# Substitutions in a minibinder against the acyl-coenzyme A thioesterase THEM4

The target, THEM4 from Actinomycetota: MTYEIPAHHPNCFGCGTENPSSMGLQMHIEDRRVLGTIRFASHHEGGPGLAHGGAVAAVFDDVLGAVPSALHLPAVTASLTVEFRAPAVLGDDLEVEAHLERREGRKLYTRATMHRGTALLAEAHALFIVVDLAHFRRTGQPLPEAWSHWDDTPRS

The starting 88-residue minibinder: GIIETLKNGSAEEQLAAVVEIYANPELSDKERRALLRRAADIFAENPEGVSESAVYIIGLNVPELIPKLIEDFPKYGKALSELERRLQ

Folding the sequences together gives this model.
């Protein structure tokens, strides 16, 4: 089973289509995995010709965060750990994968990898905490349209 | 076990059971889908307390059930209809 994932919201730093500073991550779901593609541009540069480690980390935060989103579990990042194995060259076509490893109460343990073809470039682990939608409304911003289905959830 | 939790658990416990079925690497695709079909039948018997996320995860993994899930859980119909379109 495969389907496209919309951006988390239009102004998302990782995947937002209306954010000129977005990483441009495009994602879909296949068999309980979030799969994505990314090509770093010159404005993502860290070392000469290479993506900044922070740009790599932003892509991981976004692809890992899509795991709870795909399950309709509103959640926030509690920790993100990235292991850099090889450099991400600007202009290369890169693939990312993320999945849910396990759940313990409100804690979601997730894992991700970044590859160029078969070459492992980096890997990540993240802990997300499931929250209610009131957490996001504290900013005073309206909820994104993609999240509108949660407004119908009963509150006890 | 897991069937008892699906039948008699709180909304949070039912959701945790569904997520466990979803994420369990020891289950074959056939076994996972069979358990999720069973969960759908159990939830239909007492739909009032079942969370949207639990129903959504069933539909995501057993897309042919989505029309029945909409019928049994009409309050989640918007999310389930959107999911059905995306899986086409």
């Amino acid at each position: 089973m495969t389907y496209e994932i919309p951006a988390h919201h239009p102004n998302c730093f990782g995947c937002g289509t209306e954010n000129p500073s977005s990483m441009g991550l495009q994602m879909h779901i296949e068999d309980r995995r979030v799969l994505g593609t990314i090509r770093f541009a010159s404005h993502h540069e860290g070392g000469p010709g290479l993506a900044h480690g922070g740009a790599v980390a932003a892509v991981f935060d976004d692809v890992l965060g899509a795991v709870p989103s795909a399950l309709h579990l509103p959640a926030v990042t509690a920790s993100l750990t990235v292991e850099f194995r090889a450099p991400a060259v600007l202009g290369d076509d890169l693939e990312v994968e993320a999945h849910l490893e396990r759940r313990e109460g409100r804690k979601l343990y997730t894992r991700a990898t970044m590859h160029r073809g078969t070459a492992l470039l980096a890997e990540a682990h993240a802990l997300f905490i499931v929250v209610d939608l009131a957490h996001f409304r504290r900013t005073g911003q309206p909820l994104p349209e993609a999240w509108s289905h949660w407004d119908d959830t009963p509150r006890s | 076990g897991i069937i008892e939790t699906l039948k008699n658990g709180s909304a949070e416990e039912q959701l945790a059971a569904v997520v466990e079925i979803y994420a369990n690497p020891e289950l074959s695709d056939k076994e996972r889908r069979a358990l999720l079909r069973r969960a759908a039948d159990i939830f239909a018997e007492n739909p009032e307390g079942v969370s949207e996320s639990a129903v959504y995860i069933i539909g995501l993994n057993v897309p042919e059930l989505i029309p029945k899930l909409i019928e049994d859980f009409p309050k989640y119909g918007k999310a389930l209809s959107e999911l059905e379109r995306r899986l086409q």

The site took in the target's N-terminal loop (M1 to P6), I29 to R32, A70 to L73, strand residues L100 to R103, and a C-terminal stretch around H149 and W150. Every structure and effect here was predicted computationally, and none was measured. Each round was compared with the parent sequence, meaning the best design up to then. Substituted positions always belong to the binder.

## Round 1: L15E, I57Y

L15 rested against target L73 and R103, and I57 against target L71. Predicted affinity decreased sharply, and no reliable complex emerged. Placing a charge and a bulky ring beside target leucines may have spoiled these hydrophobic contacts.

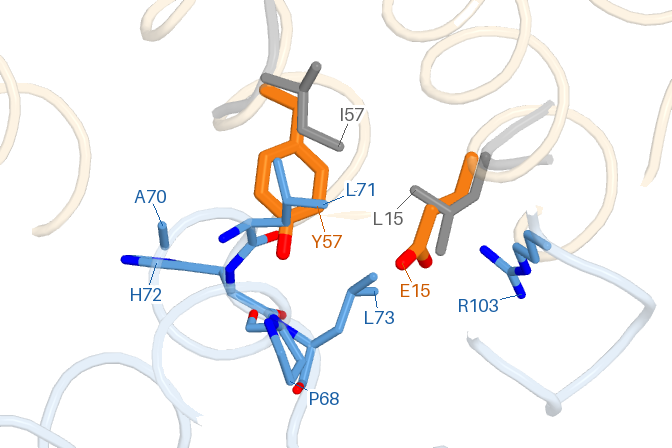
I57Y and L15E overlaid on the parent's pose near target L71, L73 and R103, with old side chains gray, new ones orange and target residues blue. Only one of the repeated predictions is pictured each time, with dashes for its possible hydrogen bonds; a bond that most other predictions lack is treated as absent in the text.

## Round 2: Y22R, E52D, L83I

Y22 lay against target R32 and L71 and made a backbone hydrogen bond with that arginine. E52 grazed target H72, H149 and W150, while L83 had no lasting contact. Computed binding went down steeply, leaving the pose uncertain. An arginine facing target R32 was a plausible, though unisolated, cause.

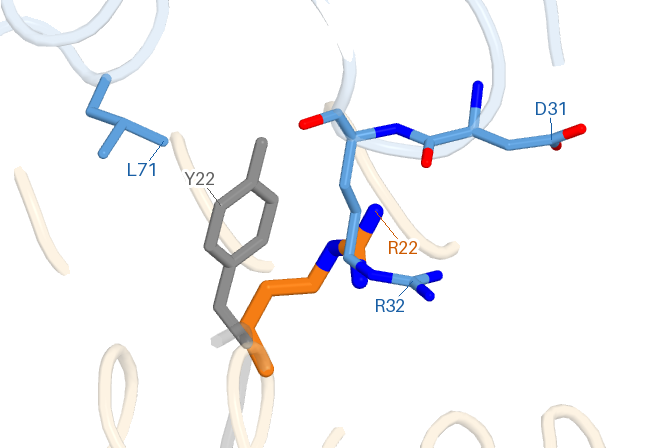
Y22R overlaid on the parent's pose beside target D31, R32 and L71.

## Round 3: V19M, Y22T, L87K

V19 touched target R103, Y22 target R32 and L71, and L87 target M1 and Y3. Predicted affinity decreased greatly, with no dependable pose. Both replacements of Y22 removed its ring, which suggested the ring mattered, although each had companions.

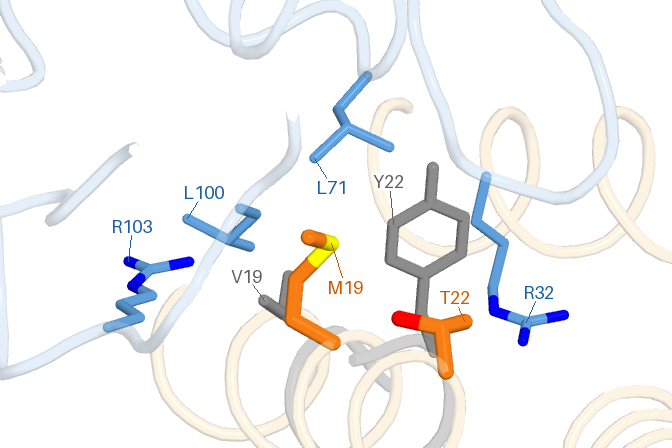
V19M and Y22T overlaid on the parent's pose with target R32, L71, L100 and R103.

## Round 4: I57D, L87I

I57 met target L71, and L87 met target M1 and Y3. Computed binding went far down, and the binder could not be placed reliably. Aspartate, like tyrosine earlier, may have suited the leucine surface less well than an aliphatic chain.

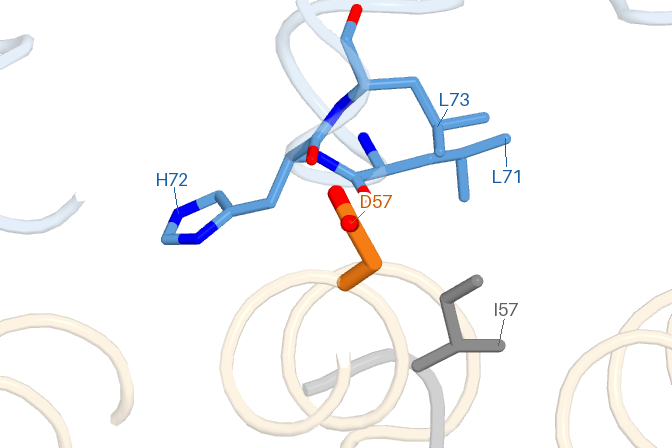
I57D overlaid on the parent's pose near target L71, H72 and L73.

## Round 5: L15M, A23I

L15 contacted target L73 and R103, and A23 sat against target L100. Predicted affinity increased, making this the new parent sequence. M15 kept the L73 contact, and I23 kept L100. Isoleucine may have covered that leucine more fully than alanine, but the two contributions were not separated.

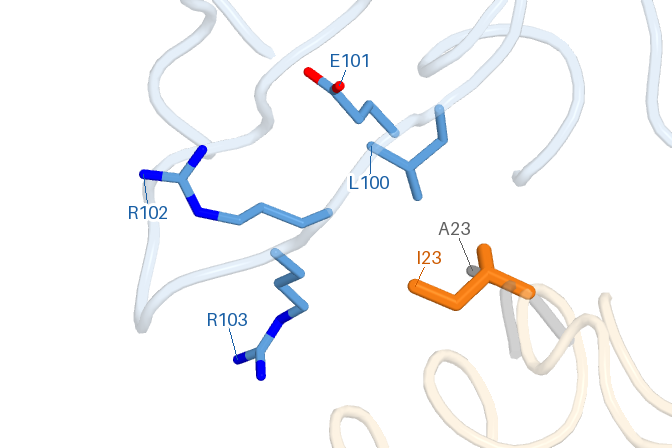
A23I beside target L100 to R103.

## Round 6: R32G, S51K, K75R

Binder R32 lay against target R32 despite their like charges. S51 had no regular partner, and K75 brushed target R155. Computed binding went down a long way, without a trustworthy pose. Arginines can stack on each other, so glycine may have removed useful contact while also loosening helix 3.

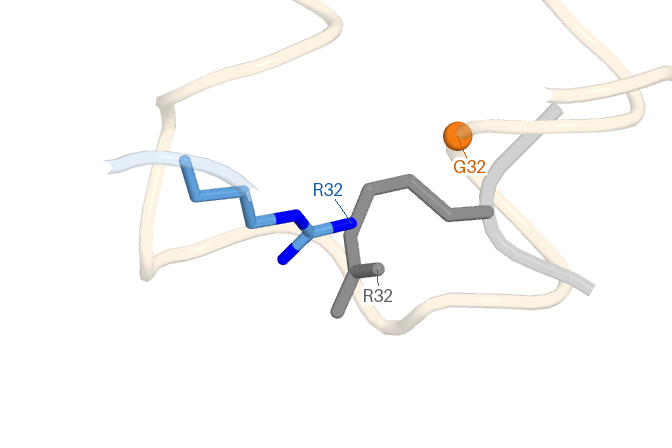
Binder R32G opposite target R32.

## Round 7: A79L, R86I

In helix 6, A79 touched target H149 and R86 touched target P6. Predicted affinity stayed about level, and the parent sequence was retained. L79 met target H72 and I86 met target Y3, apparently trading the old contacts for comparable ones.

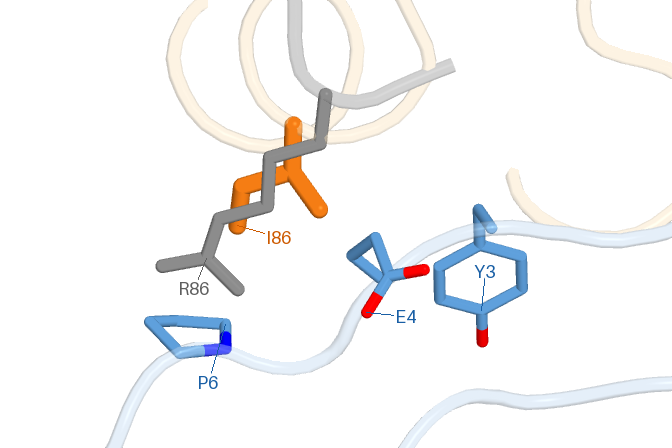
R86I near target Y3, E4 and P6.

## Round 8: R32A, E52D, K78N

Binder R32 faced target R32, E52 hydrogen-bonded to target H72 and touched W150, and K78 leaned on target H149. A large decrease in predicted affinity followed, with no credible pose. All three side chains became shorter and may have fallen out of reach. Once again, removing the like-charge pair brought no evident benefit.

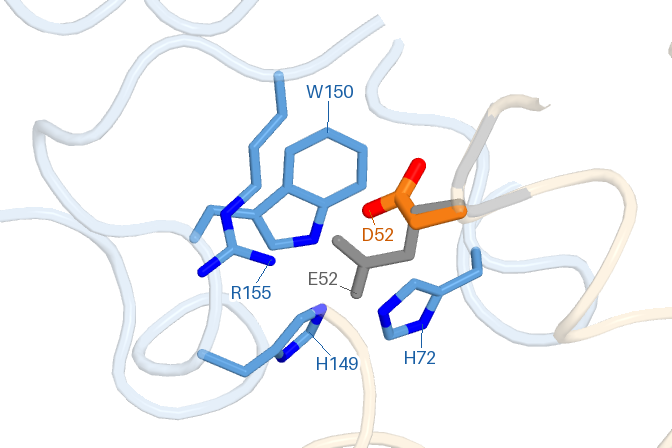
E52D overlaid on the parent's pose with target H72, H149, W150 and R155.

## Round 9: E52L, Y56T, E71K

E52 contacted target H72 and W150, Y56 lay on the same histidine, and E71 was clear of the interface. Computed binding went up strongly, and all three were carried forward.

The pose shifted. L52 lay against H72, and T56 hydrogen-bonded to it while also touching target L71. K71 stayed out of contact. Elsewhere, binder E12 formed a salt bridge with target R103, binder S53 hydrogen-bonded to the L71 backbone, and binder L60 reached target I29. The smaller threonine may have let helix 4 settle closer, though no substitution was tested alone.

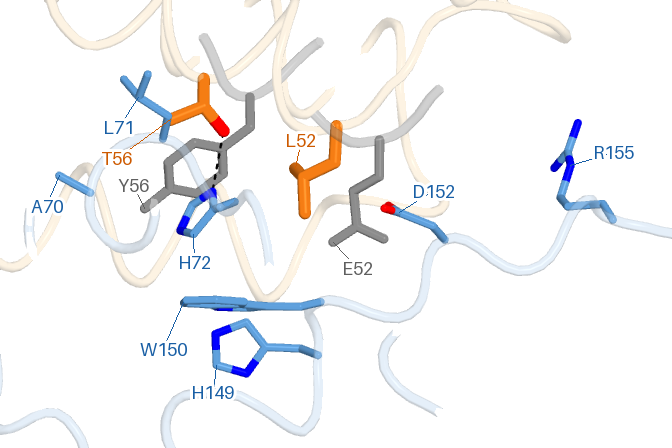
E52L and Y56T around target L71, H72, H149 and W150.

## Round 10: L60I, K75R

L60 spanned target Y3 and I29, whereas K75 had no stable partner. Predicted affinity decreased. I60 touched only I29, R75 grazed target P154, and binder E12 lost its salt bridge. Isoleucine branches nearer the backbone than leucine, which may have cost it the reach to Y3.

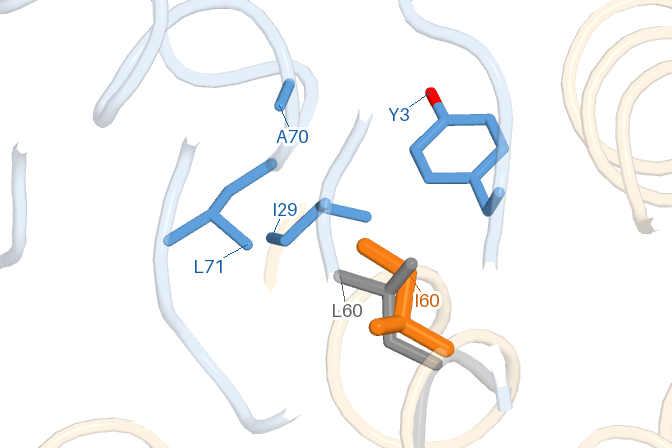
L60I with target Y3, I29, A70 and L71.

## Round 11: L52F, K78V

L52 sat on target H72, and K78 on target H149. Computed binding went down markedly. F52 reached H72, H149 and W150, but V78 hardly met H149. Binder Y76 gained target D152, while the E12 salt bridge and the links from binder S53 and I57 to target L71 disappeared. The larger ring may have displaced helix 4, or lysine's long stem may have been missed.

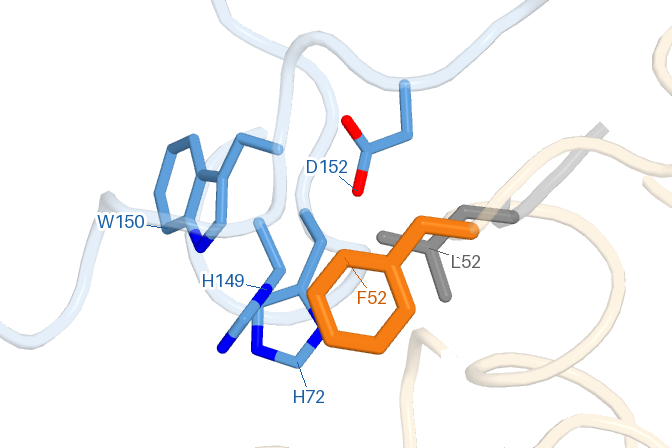
L52F among target H72, H149, W150 and D152.

## Round 12: L52I, I57M

L52 touched target H72, and I57 touched target L71. Predicted affinity was essentially unchanged, so neither was kept. Both new residues held the same partners, suggesting that similar nonpolar chains were tolerated. Binder N61 gained a hydrogen bond to target R32 and binder Q88 met target E4, perhaps offsetting the loss of E12's salt bridge and S53's hydrogen bonds.

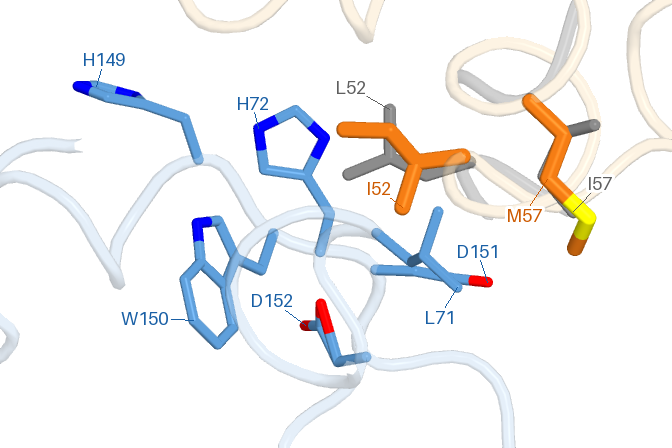
L52I and I57M near target L71, H72 and W150.

## Round 13: L60A, I66Q, R86Q

L60 contacted target Y3 and I29, and I66 skimmed Y3. R86 lay along target E4 and P6, with a main-chain hydrogen bond to E4. Computed binding went down heavily, and the pose became unreliable. Together these changes probably stripped nonpolar cover from the target's N-terminal loop.

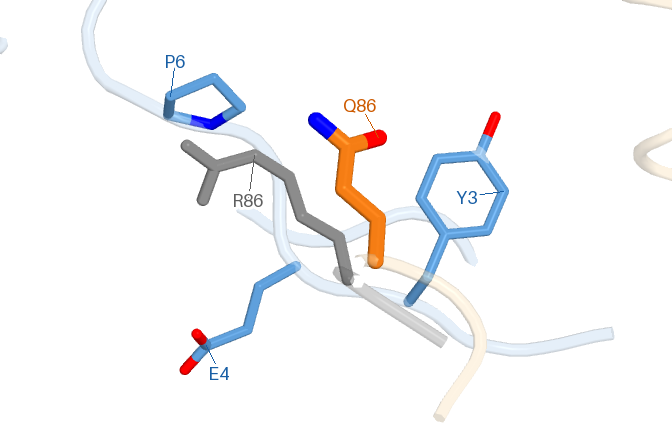
R86Q beside target Y3, E4 and P6.

## Round 14: M15P, A79L

In this parent, M15 only brushed target L73 and R103, and A79 touched target H149. The pair decreased predicted affinity. P15 grazed R103 and L79 remained on H149, but binder E12 and S53 lost their polar contacts. Proline distorting helix 2 seemed the likelier cause, since A79L had been part of a neutral round.

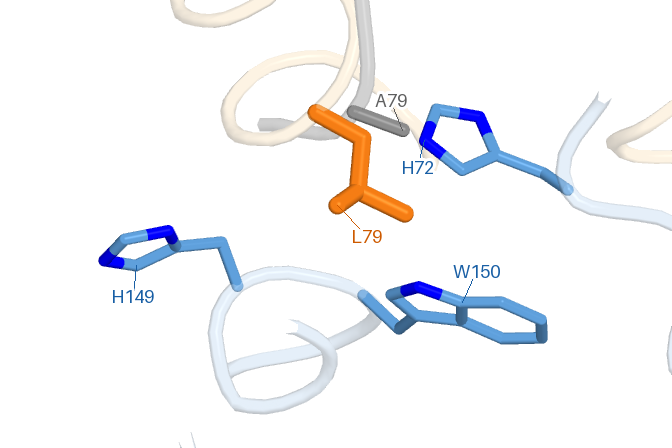
A79L with target H72, H149 and W150.

## Round 15: T56Q, K75V

T56 nestled against target L71 and H72, hydrogen-bonding to the histidine, while K75 made no consistent contact. Computed binding went down drastically, with no convincing pose. Glutamine can also hydrogen-bond, but it may have been too long for the space threonine occupied.

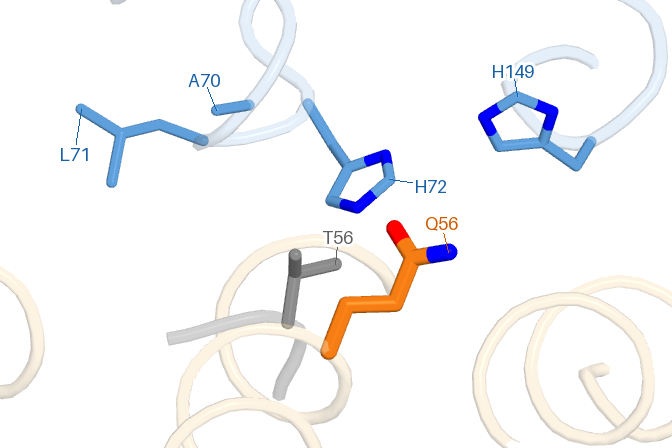
T56Q beside target A70, L71, H72 and H149.

## Round 16: A16D, S51P

Neither A16 in helix 2 nor S51 in a loop had a persistent target contact. Predicted affinity increased, and both joined the parent sequence. D16 formed a salt bridge with target R103, against which binder M15 now also rested. P51 stayed off the target. The gain came although binder S53 lost its hydrogen bonds and binder I57 left target L71. The new charge pair was the most direct explanation, but proline may also have stiffened the loop before helix 4.

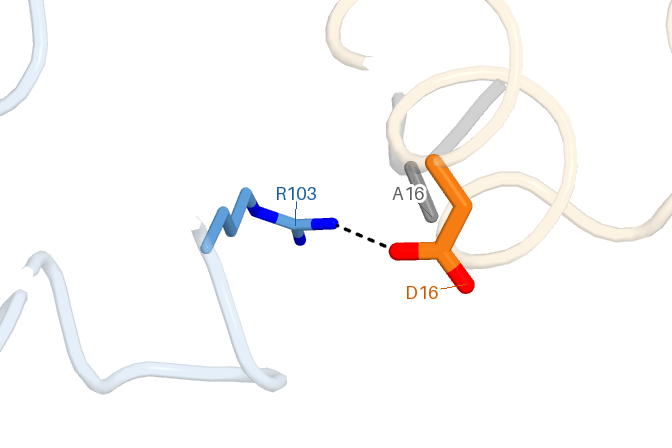
A16D opposite target R103.

## Round 17: I23L, P63F

I23 lay against target L100, and P63 against target M1. Computed binding went down substantially. L23 touched L100 and R102, F63 kept M1, and binder E82 gained target H149. However, binder G59 and I66 lost target Y3, and binder Q88 lost target T2. Replacing the proline in helix 5 with a large ring may have unseated the target's N-terminal loop.

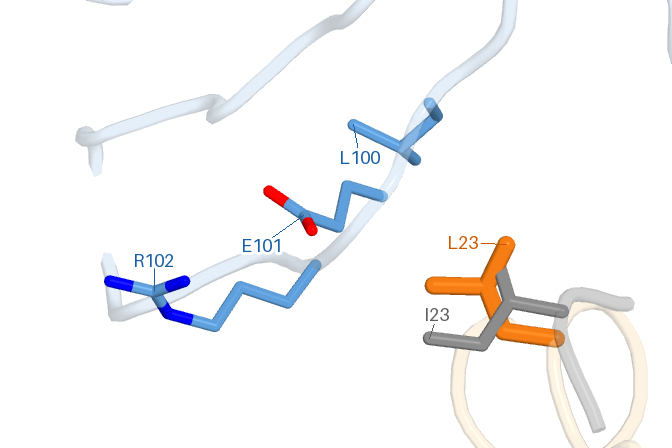
I23L beside target L100, E101 and R102.

## The final design

The best design came from round 16 and carried L15M, A16D, A23I, S51P, E52L, Y56T and E71K. Its predicted affinity was far above that of the start, and its interface was modelled with confidence.

Final sequence: GIIETLKNGSAEEQMDAVVEIYINPELSDKERRALLRRAADIFAENPEGVPLSAVTIIGLNVPELIPKLIKDFPKYGKALSELERRLQ

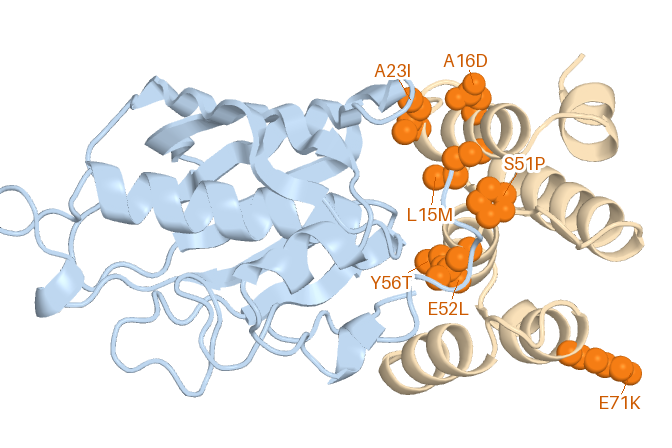
The final complex, with the target pale blue, the binder pale orange and side chains that differ from the start as orange spheres.

## What the predictions favor

Since substitutions always came in groups, these preferences are inferences. At target L71 and H72, the predictions favor a medium aliphatic residue at binder position 52, a compact threonine at 56, and isoleucine or methionine at 57. Target R103 appears to suit acids at binder 12 and 16, with nonpolar M15 and V19 alongside, and target L100 suits isoleucine at 23.

The modelled interface also rests on binder Y22 and R32 against target R32, and on binder K78 and A79 against target H149. The target's N-terminal loop, especially Y3, is covered by binder L60, P63, I66, L83 and L87, with backbone hydrogen bonds involving binder G59, R86 and Q88.

The predictions argue against extra bulk at binder 52, 56 or 63, proline at 15, acids at 15 or 57, loss of the ring at 22, and trimming binder R32 or L60.